User: How does a nanobody grip a mostly helical surface where hydrophobic side chains lie among charged and polar ones? The target is an XRE family transcriptional regulator from Pseudomonadota.

Target sequence: MGEAMSDGKMVPPPEQVKATREAIQIVLGLKITAAQDWCAAALHTSRRSFQQWETGDRSMHPAFFELLKIKVALIEHT

Starting nanobody: QVQLQESGGGLVQAGGSLRLSCAASGSLDGLGFLGWYRQAPGKQRELVAVILGRARGQADSVKGRFTISRDNAKNTVYLQMDSLRPEDTAVYYCNAEGLSHGYTNYWGQGTQVTVSS

A model of the two together, with the target as the first chain:
């Protein structure tokens, strides 16, 4: 895991944020922006903020990333 | 700390099959994300198949041809690759993520798959 800092906690690397969104595209059959919208909605934030976390223009707080992973883990298919 | 080791790569003719294995040094139970990525020379690494909780799937480029699975007793993740094409030639990487004790992320060293025409 990377050594980026936010409040002294491990910050998810931008590539891991992107990889999580890509996994959501695969399991839900969504295009890129729809998957970004799904992630943003899950975190009660905007698509722009989520995109900035994917590119590294903003650091994603580890709590948001862990919440995202929890919500992704609850995805079920019929 | 979990270590991942891929195996099963090699040279295969187009239309053939290979099964990749990713052996984990510990239990898979705490790892809610299990994935296979590939990277061809000069290209970016791409996710090709994933198990995410109880859901699983594969990227469109390999849909219907690749299947991801897991064997918890052996702590191993598999990628069954059928109907292989030359464009599937790449280094394949196993990835696992867990949340049991905070976020963790593990990568294997990669295994080469070469598909000849």
């Amino acid at each position: 895991m990377g050594e980026a800092m936010s409040d002294g906690k491990m910050v998810p690397p931008p590539e891991q944020v992107k990889a999580t969104r890509e996994a959501i595209q695969i399991v839900l059959g969504l295009k890129i922006t729809a998957a970004q919208d799904w992630c943003a909605a899950a975190l009660h934030t905007s698509r722009r903020s989520f995109q900035q976390w994917e590119t590294g223009d903003r650091s994603m707080h580890p709590a948001f990333f862990e919440l995202l992973k929890i919500k992704v883990a609850l995805i079920e298919h019929t | 700390q979990v270590q991942l080791q891929e195996s099963g790569g090699g040279l295969v003719q187009a239309g053939g099959s290979l099964r990749l294995s990713c052996a984990a040094s510990g239990s898979l139970d705490g790892l809610g994300f299990l994935g296979w990525y590939r990277q061809a020379p000069g290209k970016q690494r791409e996710l090709v198949a994933v198990i995410l909780g109880r859901a699983r799937g594969q990227a469109d480029s390999v849909k219907g041809r690749f299947t991801i699975s897991r064997d918890n007793a052996k702590n191993t993740v598999y990628l069954q690759m059928d109907s292989l094409r030359p464009e599937d030639t790449a280094v394949y990487y196993c990835n696992a993520e867990g949340l049991s004790h905070g976020y963790t992320n593990y990568w294997g060293q990669g295994t080469q798959v070469t598909v000849s025409s």

Reply: It has to cover the greasy patches without stranding polar groups away from water or a partner. Everything said here about binding comes from computed structures, not measurements. Numbering runs sequentially along each chain, without an antibody scheme.

Initially, binder F33, L47, V50 and L52 cover the target helix carrying A23, I26 and V27, while the CDR3 loop reaches target Q16 and K69. Each design is built from the best so far, called the reference.

User: Binder Y103 hydrogen-bonds to target Q16 and lies against F65, E66 and K69. Does Y to V at position 103 reduce affinity?

Reply: No, predicted affinity increases, and this becomes the reference. V103 rests against target P13 and Q16. Binder L52 gains target A23 and I24, binder L99 loses target I70, and target K69 trades its salt bridge with binder E97 for a hydrogen bond to the G98 backbone. The smaller residue may let the interface settle differently.

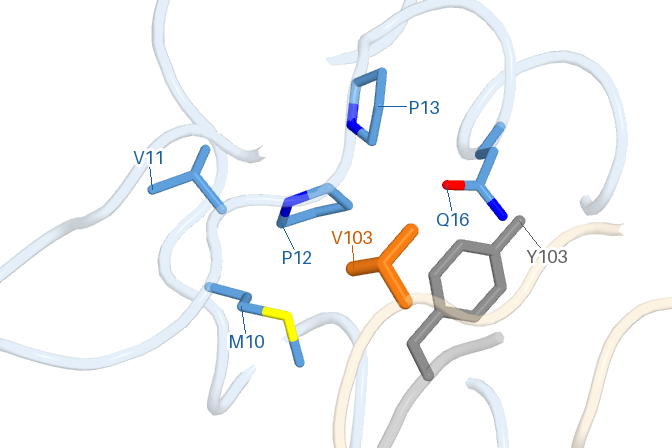
Y to V at position 103 near target P13 and Q16, with the old binder overlaid on the new pose, the old side chain gray, the new orange and target residues blue. These views use one predicted model apiece and draw its polar contacts as dashes; the text follows the consensus of the predictions, so the two can differ.

User: Binder G57 grazes target I26 and V27, and the binder's S100 backbone hydrogen-bonds to target K69. Can G to E at position 57, with S to G at position 100, be regarded as beneficial?

Reply: No, the pair is predicted to be highly detrimental, so the reference stays. No reliable binding arrangement emerges. Glutamate may crowd a hydrophobic patch, or glycine may loosen CDR3, but this design cannot separate the two.

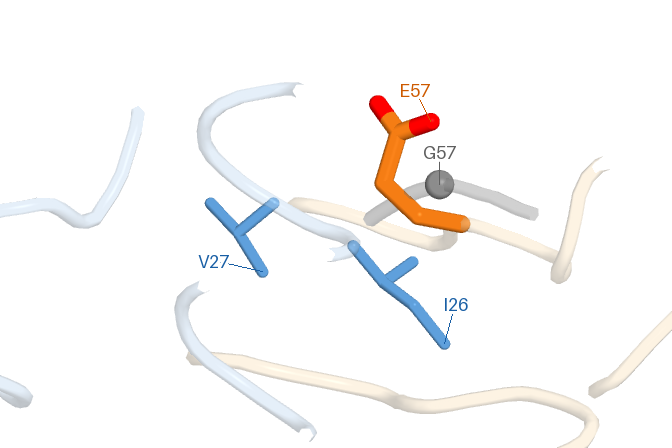
G to E at position 57, with target I26 and V27.

User: The backbone of binder G102 also hydrogen-bonds to target K69. Would G to M at position 102 let the binder outcompete the reference?

Reply: Plausibly not; they are modelled as evenly matched, and the mutation is left behind. M102 only brushes target K69, which regains its salt bridge with binder E97. One interaction may compensate for the other.

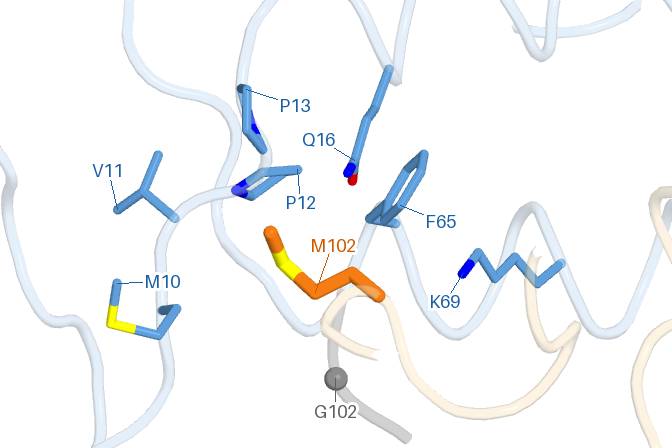
G to M at position 102, with target residues including F65 and K69.

User: In the reference, binder E97 hydrogen-bonds to target Q16. How does E to G at position 97 affect the thermodynamic favorability of binding?

Reply: It is predicted to be about unchanged, and E97 stays. The binder shifts: its L99 and S100 backbones bond to target Q16, and L99 meets target T20. Two backbone bonds to target K69 disappear, as does binder L47's contact with target E22. Gains and losses seem to cancel.

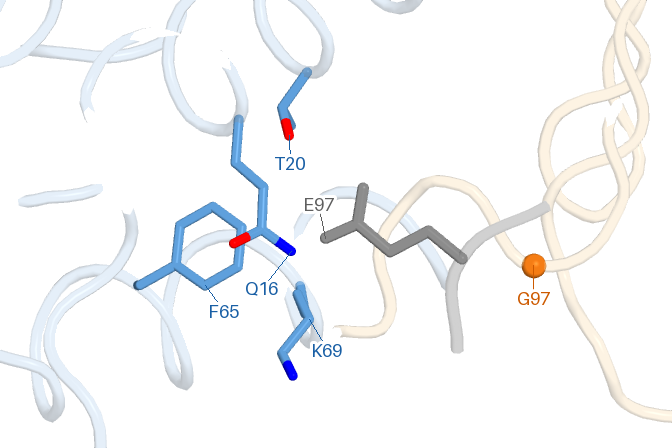
E to G at position 97, with target Q16, T20, F65 and K69.

User: Binder A55 touches target V27, and binder L99 lies against target K69 and A73. Does A to L at position 55, with L to I at position 99, reduce affinity?

Reply: Yes, computed affinity decreases, and neither is kept. L55 still meets target V27, I99 retains only target A73, and binder L52 loses target A23 and I24. Added bulk or altered branching may disturb the fit, though neither mutation can be blamed alone.

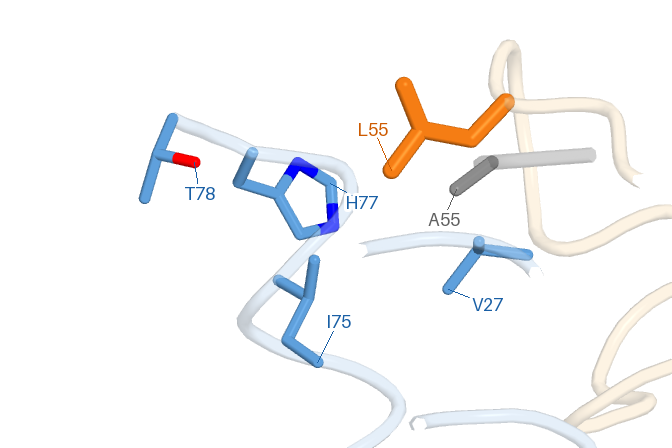
A to L at position 55, with target V27, I75, H77 and T78.

User: Binder N105 rests against target Q16. Does N to L at position 105 benefit engagement?

Reply: No, it is modelled as detrimental and is dropped. L105 still contacts target Q16, and binder E97 regains its salt bridge to target K69. A hydrocarbon may be a poorer neighbor for glutamine than the small asparagine amide.

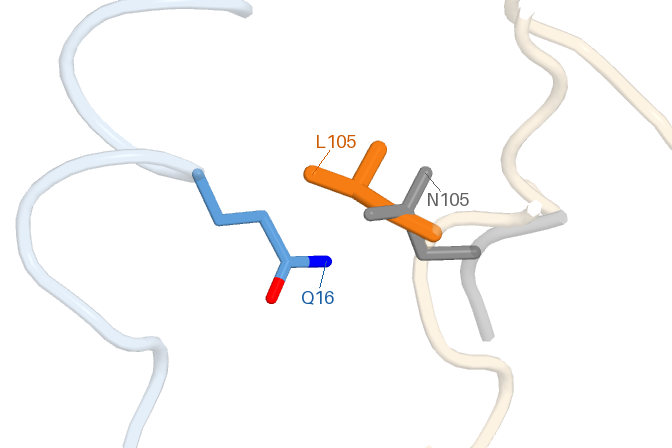
N to L at position 105, with target Q16.

User: Would N to H at position 105, replacing that same neighbor of target Q16, outcompete the reference?

Reply: No, it would be expected to lose, so N105 remains. Histidine makes no lasting target contact. Since both replacements are larger than asparagine, size and shape may matter as well as polarity.

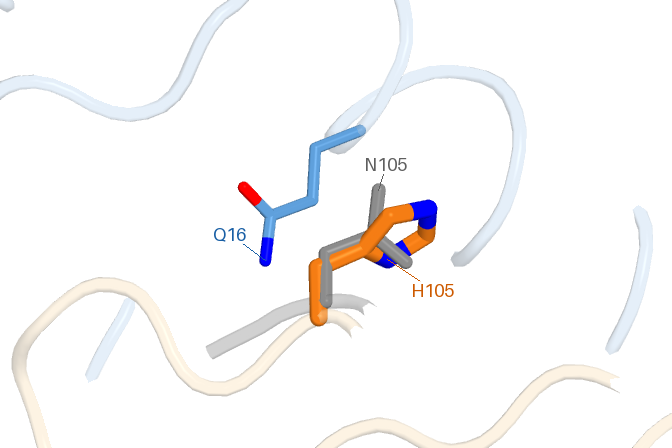
N to H at position 105, with target Q16.

User: What does E to L at position 97, replacing a hydrogen-bond partner of target Q16, do to the favorability of binding?

Reply: It goes down in the prediction, and the reference stands. L97 presses against target Q16, and binder A55 loses target V27. Leucine probably covers the amide without satisfying it, whereas glycine leaves room for backbone groups to step in.

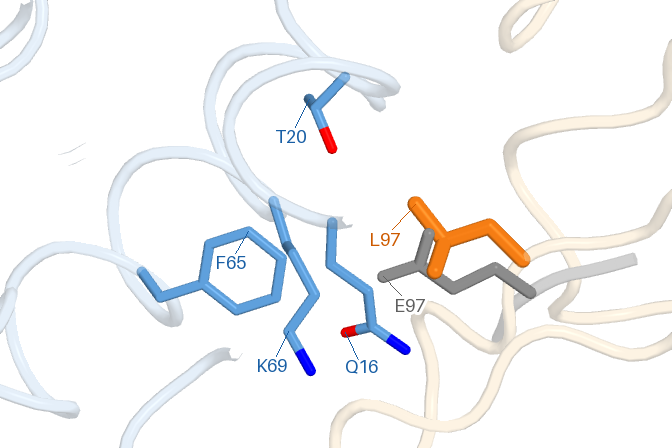
E to L at position 97, with target Q16, T20, F65 and K69.

User: Binder G57, in CDR2, makes only glancing contact with target I26 and V27. Does G to W at position 57 reduce affinity?

Reply: Yes, predicted affinity falls sharply, and glycine stays. The binder has no dependable placement. Tryptophan could suit hydrophobic neighbors chemically, but there may be no room, or the backbone may need a shape that glycine adopts more easily.

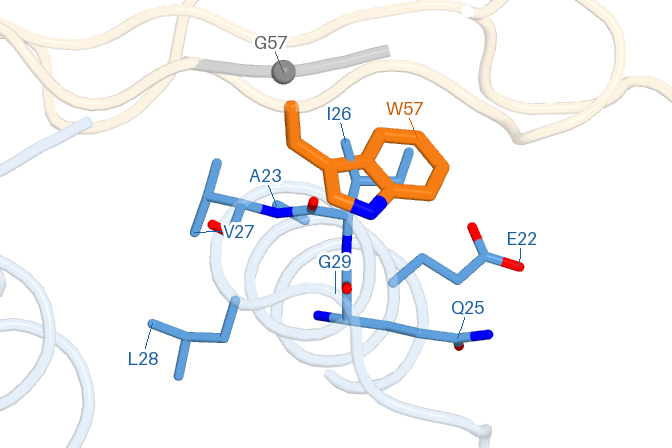
G to W at position 57, overlaid on the reference pose, with target residues including I26 and V27.

User: Binder L52, also in CDR2, nestles among target A23, I24, V27 and V72. Can L to E at position 52 be considered beneficial?

Reply: No, it is computed to be strongly detrimental and is discarded. The binder adopts a different pose, with E52 against target F64. Burying a carboxylate in the original nonpolar patch would probably cost too much lost hydration.

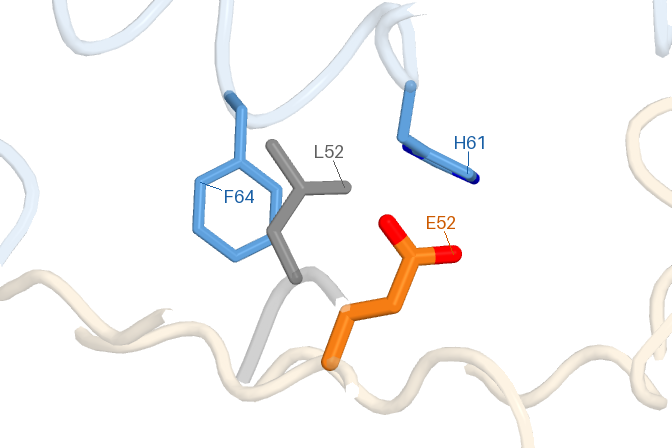
L to E at position 52, with the old binder overlaid on the new pose, beside target H61 and F64.

User: Binder F33, in CDR1, covers target A23, while binder A55 meets target V27. Would F to S at position 33, with A to Y at position 55, outcompete the reference?

Reply: No, it is predicted to lose by a wide margin, and neither mutation carries forward. S33 has no stable contact, while Y55 reaches target V27, I75 and E76. The pose shifts, binder L52 loses target I24, and target K69 exchanges its bond to binder G102 for a salt bridge with E97. Losing the aromatic cover may be costly, but tyrosine's bulk could also contribute.

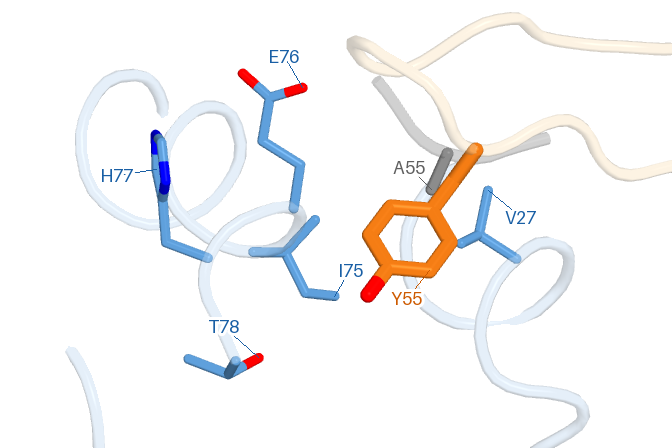
A to Y at position 55, with target residues including V27, I75 and E76.

User: Binder E97 still hydrogen-bonds to target Q16. How is the favorability of binding affected by E to Q at position 97?

Reply: It is predicted to go up, making this the reference. Q97 keeps the hydrogen bond, so the contacts alone do not explain the gain. A neutral amide may be cheaper to bury than a charge lacking a salt bridge, while offering polarity that leucine cannot.

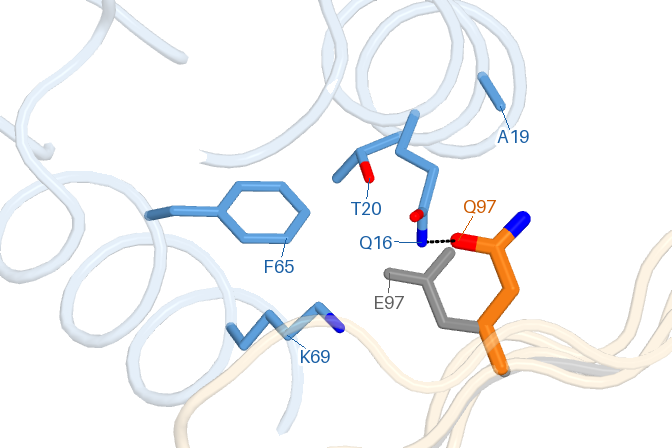
E to Q at position 97, with target residues including Q16, T20 and K69.

User: Binder V103 now touches target M10, P12, P13 and F65, and binder T104 skims target Q16. Does V to Y at position 103, with T to L at position 104, reduce affinity?

Reply: No, modelled affinity increases, and both enter the reference. Y103 lies against target M10, V11, P12, P13 and F65, hydrogen-bonds to the M10 backbone, and uses its own backbone to bond to Q16. L104 only skims target Q16, and binder Q97 loses its bond there.

Tyrosine sits differently than in the starting design, so its value may depend on its neighbors at 97 and 104. This design does not isolate either mutation's share.

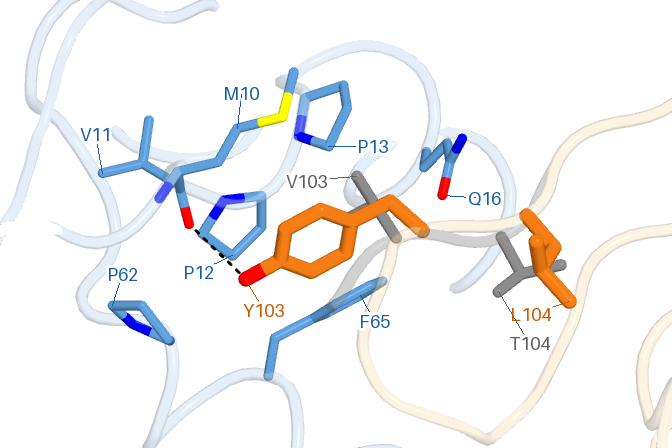
V to Y at position 103 and T to L at position 104, with target residues including M10, P13, Q16 and F65.

User: Given those contacts with the target's M10 to P13 loop, Q16 and F65, is Y to G at position 103 beneficial?

Reply: No, the predicted harm is large, and Y103 stays. Glycine holds no steady contact, and binder F33 loses its contact with target A19. The ring's packing and the residue's hydrogen bonds probably anchor this end of the interface.

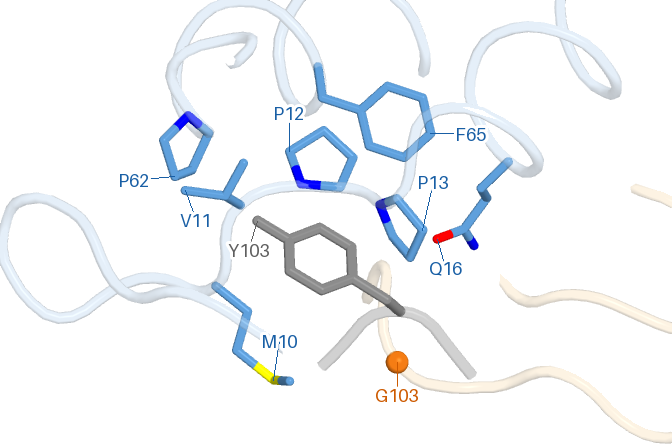
Y to G at position 103, with target residues including M10, P13, Q16 and F65.

User: Binder G57 still lightly touches target I26 and V27. Would G to V at position 57 outcompete the reference?

Reply: No, it is expected to lose heavily and is set aside. Again no trustworthy pose emerges. With glutamate, tryptophan and valine designs all faring similarly, tight space or backbone geometry is a likelier cause than any one side chain's chemistry.

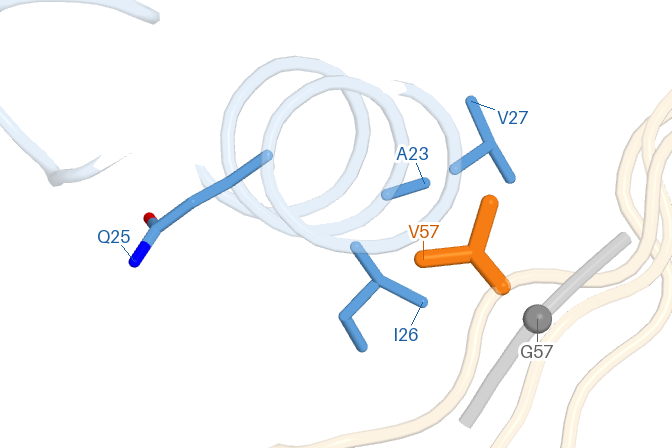
G to V at position 57, overlaid on the reference pose, with target A23, Q25, I26 and V27.

User: Binder L104 has only marginal contact with target Q16. How does L to N at position 104 affect the favorability of binding?

Reply: It is essentially unaffected in the prediction, so L104 is retained. N104 is equally peripheral, and binder Q97 regains its hydrogen bond to target Q16. This suggests that position 104 does not need a hydrophobic side chain.

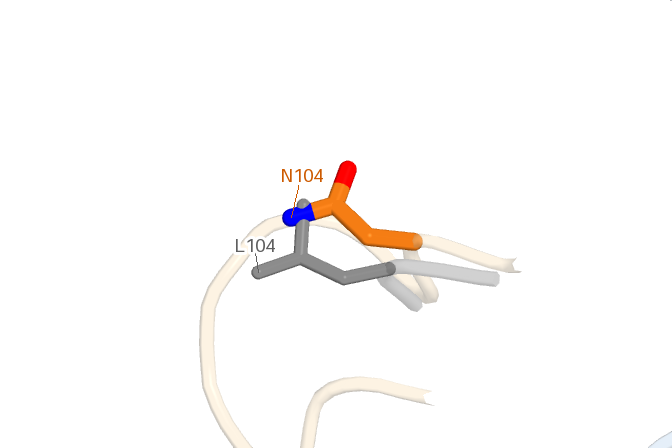
L to N at position 104, with no target residue near enough to be drawn.

User: Which design is best overall?

Reply: It is the one with E to Q at position 97 and T to L at position 104, with Y103 restored. It has a confidently modelled interface and is predicted to bind far better than the start.

Final sequence: QVQLQESGGGLVQAGGSLRLSCAASGSLDGLGFLGWYRQAPGKQRELVAVILGRARGQADSVKGRFTISRDNAKNTVYLQMDSLRPEDTAVYYCNAQGLSHGYLNYWGQGTQVTVSS

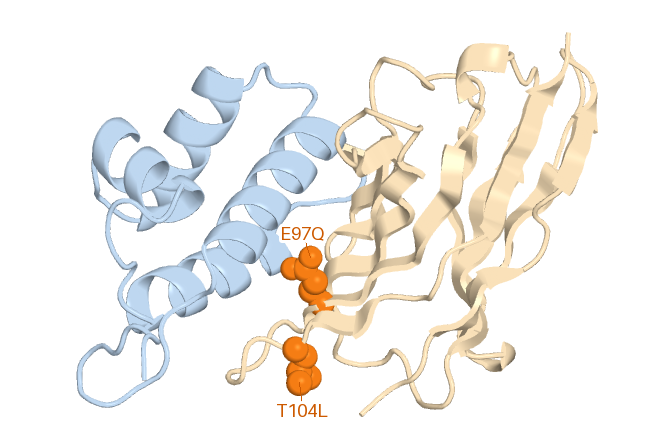
The final complex, with the target pale blue, the binder pale orange and side chains that differ from the start as orange spheres.

User: What does this target want from a binder?

Reply: The predictions favor two anchors. One is hydrophobic: binder L52 against target A23, I24, V27 and V72, flanked by binder F33, L47, V50 and A55. The other, in the final setting, is binder Y103, combining aromatic packing with hydrogen bonds around the target's M10 to P13 loop.

Near target Q16, they favor neutral amides, with glutamine at binder position 97 and asparagine at 105. Binder G98 and L99 hold target K69, and binder R54 forms a salt bridge with target E76, though none is tested alone. Binder positions 102 and 104 appear more tolerant.

The predictions argue against replacing binder G57, putting a negative charge at 52, stripping the side chain from 103, or placing leucine at 97 or 105. Extra bulk at 55 and losing the ring at 33 are also suspect, although that evidence comes only from paired mutations.